# An antibody Fv against cellulose synthase operon protein C

The target is cellulose synthase operon protein C from Gammaproteobacteria: MSARQDDSEAVGALGQAYSQRGDRARAVAQFEKALAMAPHSSSRDKWESLLKVNRYWLLIQQGDAALKANNLAQAERFYQQARAVDNTDSYAVLGLGGCGDGAQR

The starting Fv, numbered sequentially along each chain: VH: EVQLVESGGGLVQPGGSLRLSCATSGFTFSRHGLSWVRQPPGKALEWLGFIRSTAKGGTTEYSASVKGRFSISRDNSQSILYLQMNTLRAEDSATYYCARANRDRRTMDYWGQGTSVTVSS VL: DIVMTQSPSSLAVSAGEKVTMSCKSSQSFKPNNLGELRLAWYQQKPGQSPKLLIYWLYIQASGVPDRFTGSGSGTDFTLTINGVQAEDLAVYYCKQRGSQITFGGGTKLELK

Structure prediction before any mutation:
Amino acid sequence: MSARQDDSEAVGALGQAYSQRGDRARAVAQFEKALAMAPHSSSRDKWESLLKVNRYWLLIQQGDAALKANNLAQAERFYQQARAVDNTDSYAVLGLGGCGDGAQR
Amino acid sequence: EVQLVESGGGLVQPGGSLRLSCATSGFTFSRHGLSWVRQPPGKALEWLGFIRSTAKGGTTEYSASVKGRFSISRDNSQSILYLQMNTLRAEDSATYYCARANRDRRTMDYWGQGTSVTVSS
Amino acid sequence: DIVMTQSPSSLAVSAGEKVTMSCKSSQSFKPNNLGELRLAWYQQKPGQSPKLLIYWLYIQASGVPDRFTGSGSGTDFTLTINGVQAEDLAVYYCKQRGSQITFGGGTKLELK
Repeated sequence: MSARQDDSEAVGALGQAYSQRGDRARAVAQFEKALAMAPHSSSRDKWESLLKVNRYWLLIQQGDAALKANNLAQAERFYQQARAVDNTDSYAVLGLGGCGDGAQR
Repeated sequence: EVQLVESGGGLVQPGGSLRLSCATSGFTFSRHGLSWVRQPPGKALEWLGFIRSTAKGGTTEYSASVKGRFSISRDNSQSILYLQMNTLRAEDSATYYCARANRDRRTMDYWGQGTSVTVSS
Repeated sequence: DIVMTQSPSSLAVSAGEKVTMSCKSSQSFKPNNLGELRLAWYQQKPGQSPKLLIYWLYIQASGVPDRFTGSGSGTDFTLTINGVQAEDLAVYYCKQRGSQITFGGGTKLELK
């Protein structure tokens, strides 16, 4: 029990380090793993919050990267997924605006 | 390199007006929101207001302490942020900072060095 | 508006000690729809502008050492420095972001 819990805290700490570096994809993977390893951890609320916020910004970053590469269809798919998380957030709407403008051309 | 440089501070009498400037470089100015924050000598930081990026409509928000007296504007062609301060009071004496907003973090990630404003008769 | 109250106003410690400082909000914080906890910590060294230290309650900003940790929930938040170093002598401010931005009153960290 104690050794397993220590392993999950190390995985969570790695997720935090990836978050610090802006590596959203690796942060998500680590927080998913930590939650799977220790779903009743005293750190659960922290890991859930960080997992959710890193998932959101990963979608926005993937949309931004696809848009920069002029892959408008892929960019739109990522921004639509981000919008489904929170349809009031202006960054997903801003991204979709960029896809629509390019598509009309 | 991201830089923000405040200017226009000085001595002003109560009831007077002053316009501060924040010259910026090293980033795409129009894509960022910006804040003004002040700090009286030996006192805590106080947020005054922010102006959103052009894409978010360039709208402003103000703290209750300055609403109606101060206004924030931006010149995207010159990459300059402004603070117009009217009806100045002694309690407005402070160092005034401008700061750039970070999109993902909702934080102020780059700050200027500050400009000093003294309101005194 | 949300009021942020920091305590203590100052404290003195020896190098290598563990330090905790408190930030209390007048309203409870919980993750928004995005999972964000919009509470941050800033460090201001003497004669310098503030520097972002911690965001999303828990995450060190770029270049910030892991001896700085943020924690808390609801209305009660803590900055911990595990093994204080001389360069950590500063005033520390907590900050919340909603439609308004509010800083706490600050905690001054001094070396004994």

Every structure and binding effect described here is predicted by computation, not measured.

## The light-chain loops

Looking at VL N33Y, the predicted verdict on binding is unfavorable. In CDR-L1, the tyrosine keeps the backbone hydrogen bond to target K52 and adds a bond to D86 (residues without VH or VL are the target's). However, the pose shifts and brings VH R105 near R24, and repulsion between them may outweigh the gain. The starting Fv remains the template, the best design so far.

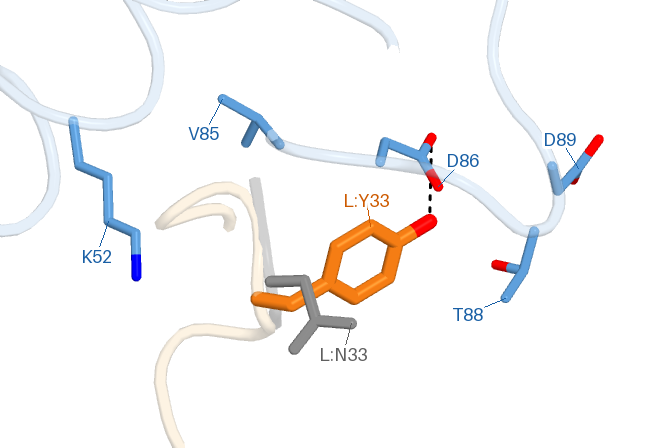
VL N33Y near K52, D86 and T88, with the old side chain gray, the new one orange and target residues blue. The close-ups each come from a single predicted structure, whose polar contacts are dashed; the description keeps to bonds found in a majority of the models.

The VL G35V mutant is predicted to be an improved binder and becomes the template. The glycine's backbone bond to S49 gives way to a valine resting against T88. In the shifted pose, VL N33 also reaches T88 and VL P31 makes a backbone bond to K52, so the benefit may come from reseating the loop.

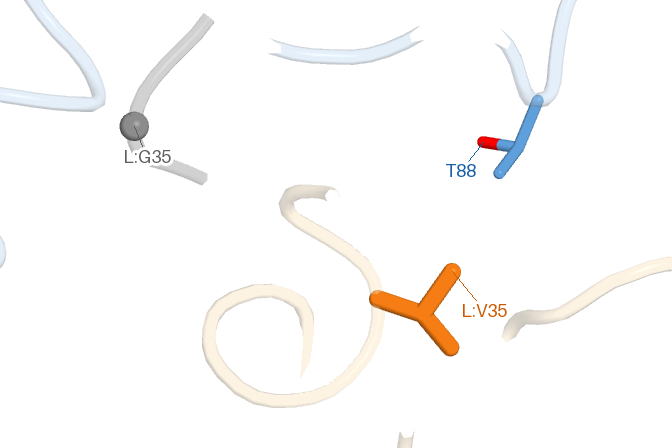
VL G35V beside T88, with the old binder laid onto the new pose.

Introduced into the template, VL Y58F produces a large loss in predicted binding. In CDR-L2, the tyrosine lies against K46, S49 and L50, while phenylalanine keeps only K46. Removing the hydroxyl seems to unsettle the ring in this template, though no lost hydrogen bond explains it.

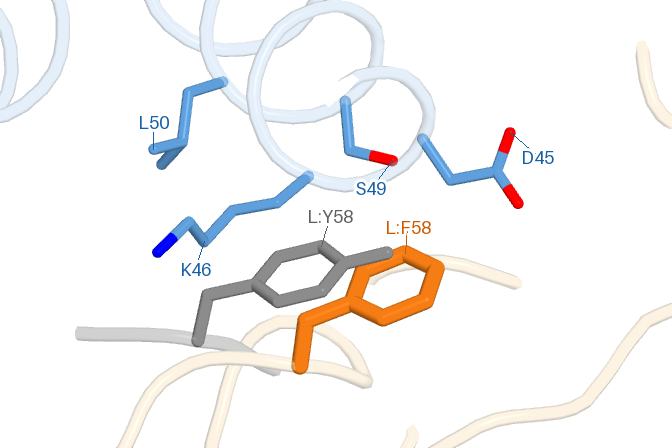
VL Y58F with D45, K46, S49 and L50.

## CDR-H3 and the light-chain loops

Predicted affinity improves after VH D104E, VH R106Y and VL V35K, and all three carry forward. The longer glutamate keeps the salt bridge to R24 and adds a backbone bond to W57. The tyrosine stays against W57 and replaces the arginine's salt bridge to D89 with a hydrogen bond, while the lysine holds the T88 contact. As the pose shifts, VH R103 engages D89 and S90, and CDR-L1 loses backbone bonds to K52. No single mutation can take the credit.

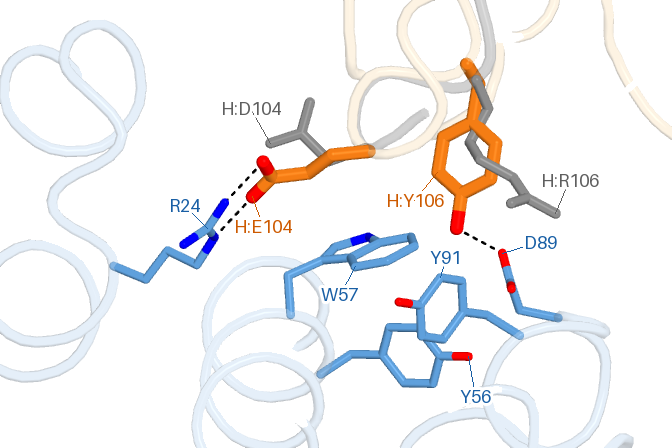
VH R106Y and VH D104E with R24, W57, D89 and Y91.

Bearing VL N33S, the Fv is expected to bind less strongly. The asparagine only grazes T88 and the serine only grazes D86, which explains little. The cost may lie in CDR-H3, where VH R103 leaves D89 and S90 for D64 and VH Y106 loses its packing against D89.

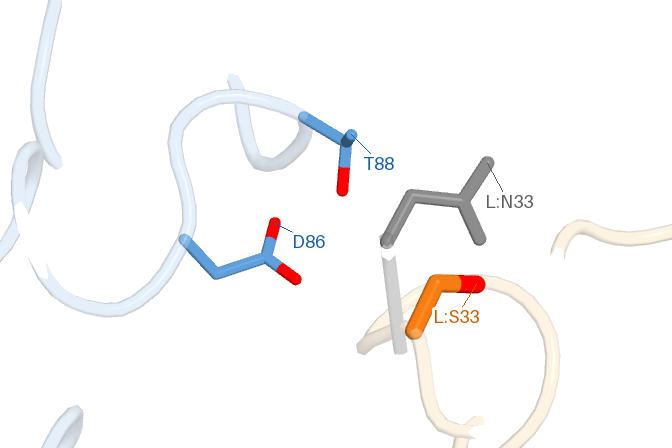
VL N33S near D86 and T88.

The mutant with VH Y106N, VL K35L and VL Y58E is predicted to be a much worse binder. The asparagine gives up W57 and D89, the leucine scarcely reaches T88, and the glutamate keeps K46 but loses L50. The pose shifts as well. Replacing two aromatic rings with smaller polar groups plausibly costs buried surface.

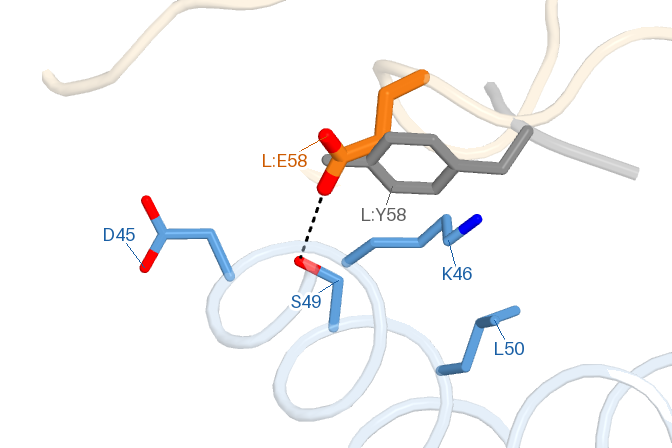
VL Y58E with D45, K46, S49 and L50.

For VH T107A, the computed verdict is neutral, and the template stands. Neither side chain makes a lasting contact with the target. VH E104 loses its backbone bond to W57, apparently at little cost.

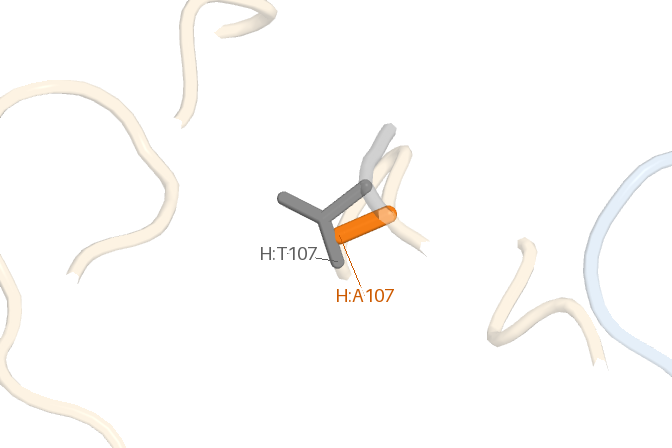
VH T107A, with no target residue close enough to draw.

## CDR-H2 and the central interface

The mutant combining VH A55K, VH K56L and VL I59L is modelled as an improved binder and becomes the template. Where alanine only brushed D101, lysine forms a salt bridge with D64, lies along Y91 and bonds to the G95 backbone. VH L56 trades a hydrogen bond to Y91 for nonpolar contact with Y91 and L94, and VH R52 now reaches L94 too. VL L59 keeps the isoleucine's contacts with Q16, Q20 and L50. The new contacts point to CDR-H2, although the mutations are not tested separately.

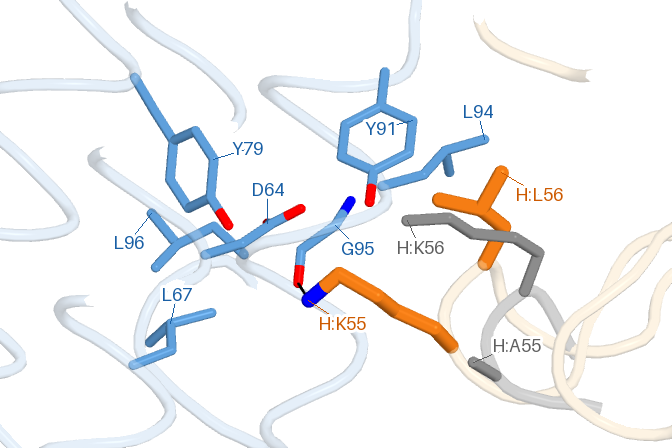
VH K56L and VH A55K with D64, Y91, L94 and G95.

Adding VH K55R, VH R105T and VL W56Q produces a loss in predicted binding. The arginine keeps D64 and Y91 but misses G95, and the threonine drops the bond to the Q20 backbone. The tryptophan spans R24, L50, V53 and N54, whereas glutamine touches only V53. Uncovering that partly hydrophobic surface is a likely contributor.

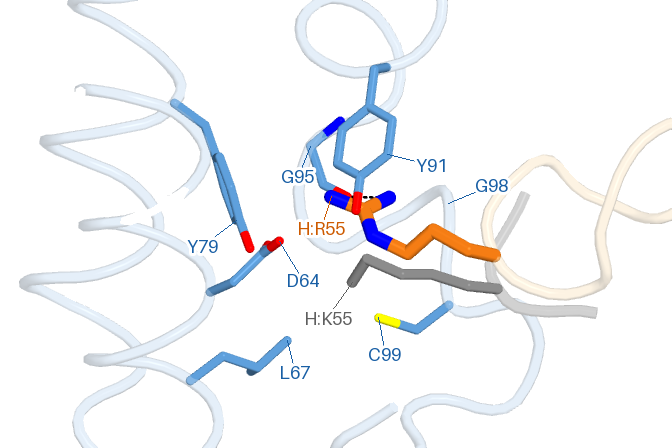
VH K55R with D64, Y91 and G95.

Computed affinity falls after VH R103Y, VH E104Y and VH R105N. VH Y103 only skims W57, giving up D89, S90 and Y91. VH Y104 keeps W57 but loses R24 and Q61, and VH N105 lets go of Q20. The pose shifts and VL R97 picks up D89, but this apparently cannot replace the loop's charge pairing.

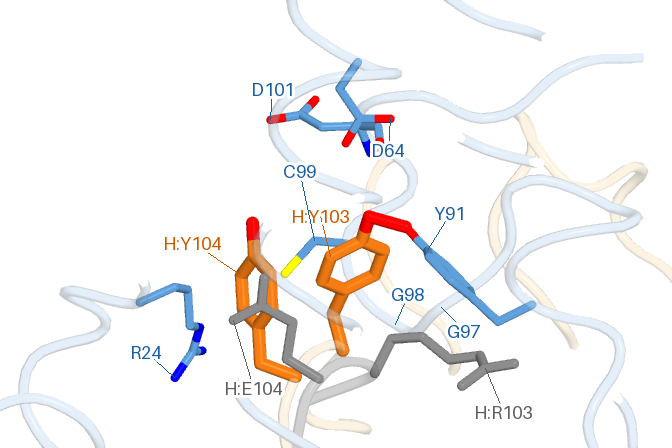
VH R103Y and VH E104Y with R24, D64 and Y91.

With VL L37A, VL Y58F and VL Q60R, the Fv is expected to bind with about the same strength, so the template stays. VL 37 exchanges S49 for V53, and VL R60 keeps the backbone bond to Q20, which needs no particular side chain. This time VL F58 holds both K46 and L50, suggesting that the hydroxyl's value depends on its surroundings.

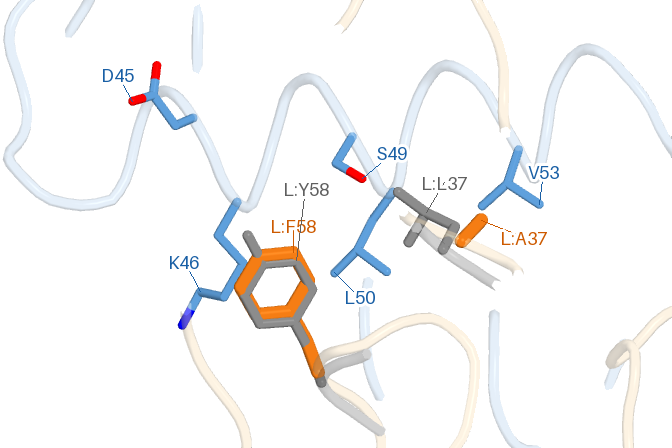
VL Y58F and VL L37A with K46, S49, L50 and V53.

VH R105Y, VH Y106S and VL L34M together give a predicted worse binder. The methionine adds Y56 to the leucine's contacts with K52, V53 and D86. But the tyrosine merely brushes Q20 where arginine bonded to it, and the serine is too short to reach W57 or D89. VH R103 also loses D89, so the damage probably lies in CDR-H3.

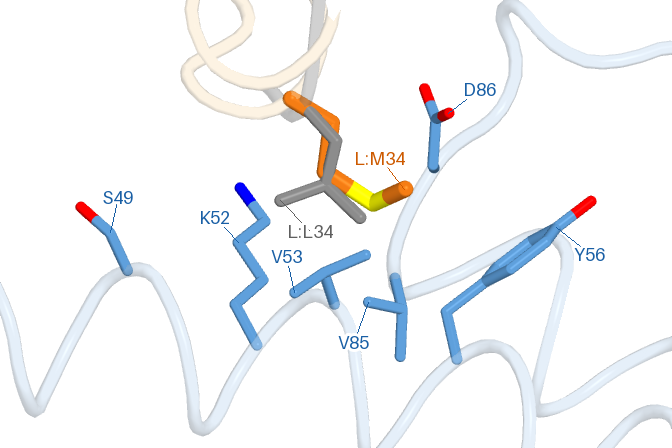
VL L34M with K52, V53, Y56 and D86.

## Around D64, D86 and R24

For VH K55A, VL R38N and VL Y58L, the predicted verdict is strongly unfavorable. The alanine gives up D64, Y91 and G95, while the asparagine loses the salt bridge to D86 and the hydrogen bond to T88. The leucine still touches K46 and L50. The pose shifts, with VH R103 moving from D89 to D64. Stripping positive charge from this acidic surface is the likeliest cause.

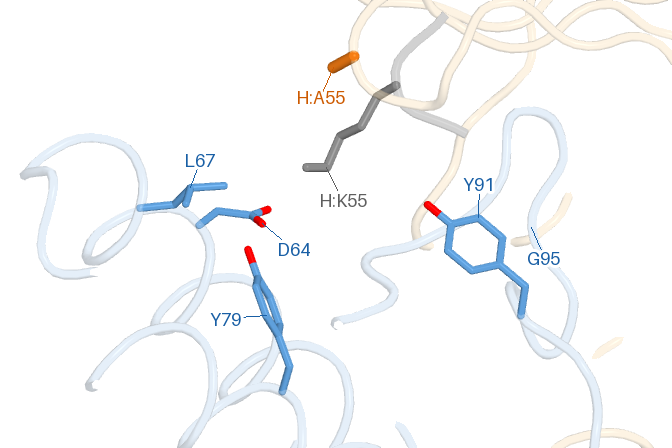
VH K55A with D64, Y91 and G95.

The VH R103Y, VH R105Y and VL N32H mutant is modelled as an impaired binder. VH Y105 swaps Q20 for a hydrogen bond to R24, and the histidine loses the backbone bond to K52. VH Y103 again only skims W57, consistent with this position needing arginine's reach and charge to engage D89 and S90.

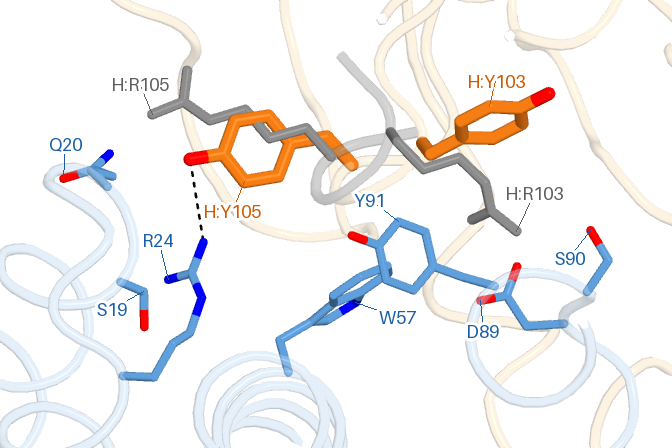
VH R103Y and VH R105Y with Q20, R24, W57 and D89.

## The Q16 to Q20 helix and the L94 patch

Introducing VL L37F, VL Y55A and VL L59M produces a large loss in predicted binding. The phenylalanine moves from S49 to V53, and the alanine removes a light framework contact with S19 and Q20. The methionine touches S19 instead of the leucine's Q16, Q20 and L50. The light chain appears to lose its seat against this helix.

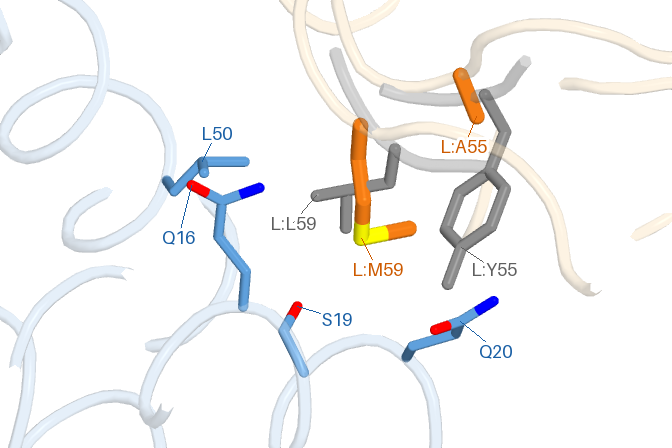
VL L59M and VL Y55A with Q16, S19, Q20 and L50.

Predicted affinity drops sharply after VH R31Y, VH E104F and VL L59S. VH 31, in CDR-H1, has no stable contact either way. The phenylalanine keeps W57 but cannot pair with R24 or bond to Q61, and the small serine retains only a trace of contact with L50. Both the lost charge and the lost packing probably matter.

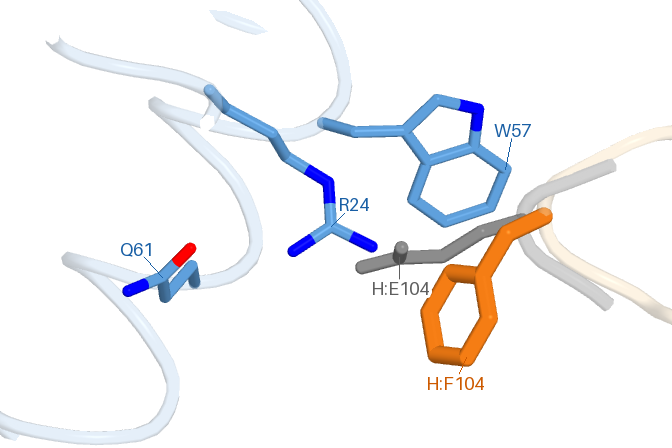
VH E104F with R24, W57 and Q61.

Bearing VH R52G, VL K35V and VL Y55N, the Fv is expected to bind far less strongly. The glycine loses L94, the asparagine loses the slight contact with S19 and Q20, and the valine keeps T88. VH R103 again leaves D89 for D64. The direct losses look small for such a drop, so the two large residues removed may also support their loops.

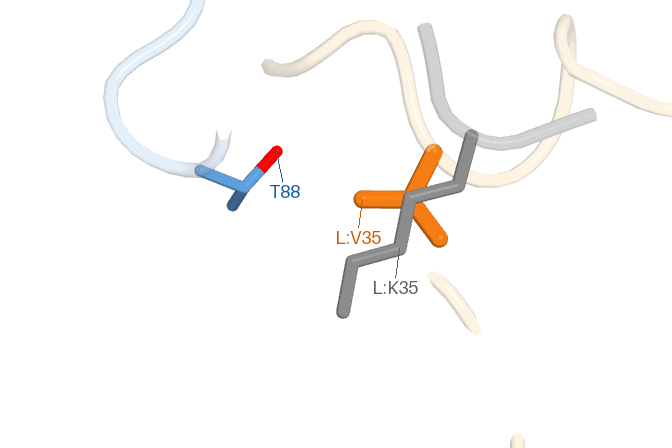
VL K35V beside T88.

VH L56F is predicted to be a neutral change and is not kept. Phenylalanine covers Y91 and L94 just as leucine does. VH R52 loses L94 and VH K55 loses its bond to G95, suggesting that neither contact is essential.

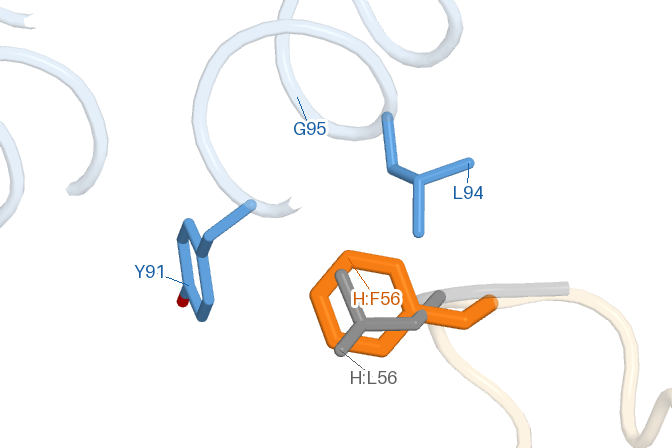
VH L56F with Y91, L94 and G95.

## What the target wants

The best design carries VH A55K, VH K56L, VH D104E, VH R106Y, VL G35K and VL I59L. It is predicted to bind far better than the starting Fv, with a confidently modelled interface: VH: EVQLVESGGGLVQPGGSLRLSCATSGFTFSRHGLSWVRQPPGKALEWLGFIRSTKLGGTTEYSASVKGRFSISRDNSQSILYLQMNTLRAEDSATYYCARANRERYTMDYWGQGTSVTVSS VL: DIVMTQSPSSLAVSAGEKVTMSCKSSQSFKPNNLKELRLAWYQQKPGQSPKLLIYWLYLQASGVPDRFTGSGSGTDFTLTINGVQAEDLAVYYCKQRGSQITFGGGTKLELK

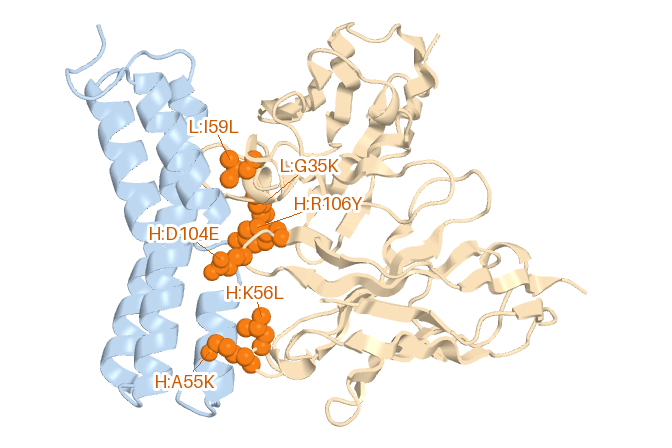
The whole final complex, with the target pale blue, the binder pale orange and side chains that differ from the start as orange spheres.

The predictions favor matched charges: VH K55 at D64, VH R103 at D89, VL R38 at D86 and VH E104 at R24. Between these they favor substantial packing, with VH Y106 against W57 and D89, VL W56 over L50 and V53, VL L59 among Q16, Q20 and L50, and leucine or phenylalanine at VH 56 against Y91 and L94. Tyrosine is the safer choice at VL 58, beside K46 and L50, and CDR-L1 does better with asparagine at VL 33 and a side chain at VL 35 that reaches T88.

They disfavor trading the charged CDR-H3 residues for aromatics, or shrinking VH Y106, VL Y55, VL W56 or VL L59. Most of this evidence comes from combined mutations, so it is firmer for each patch than for any one residue.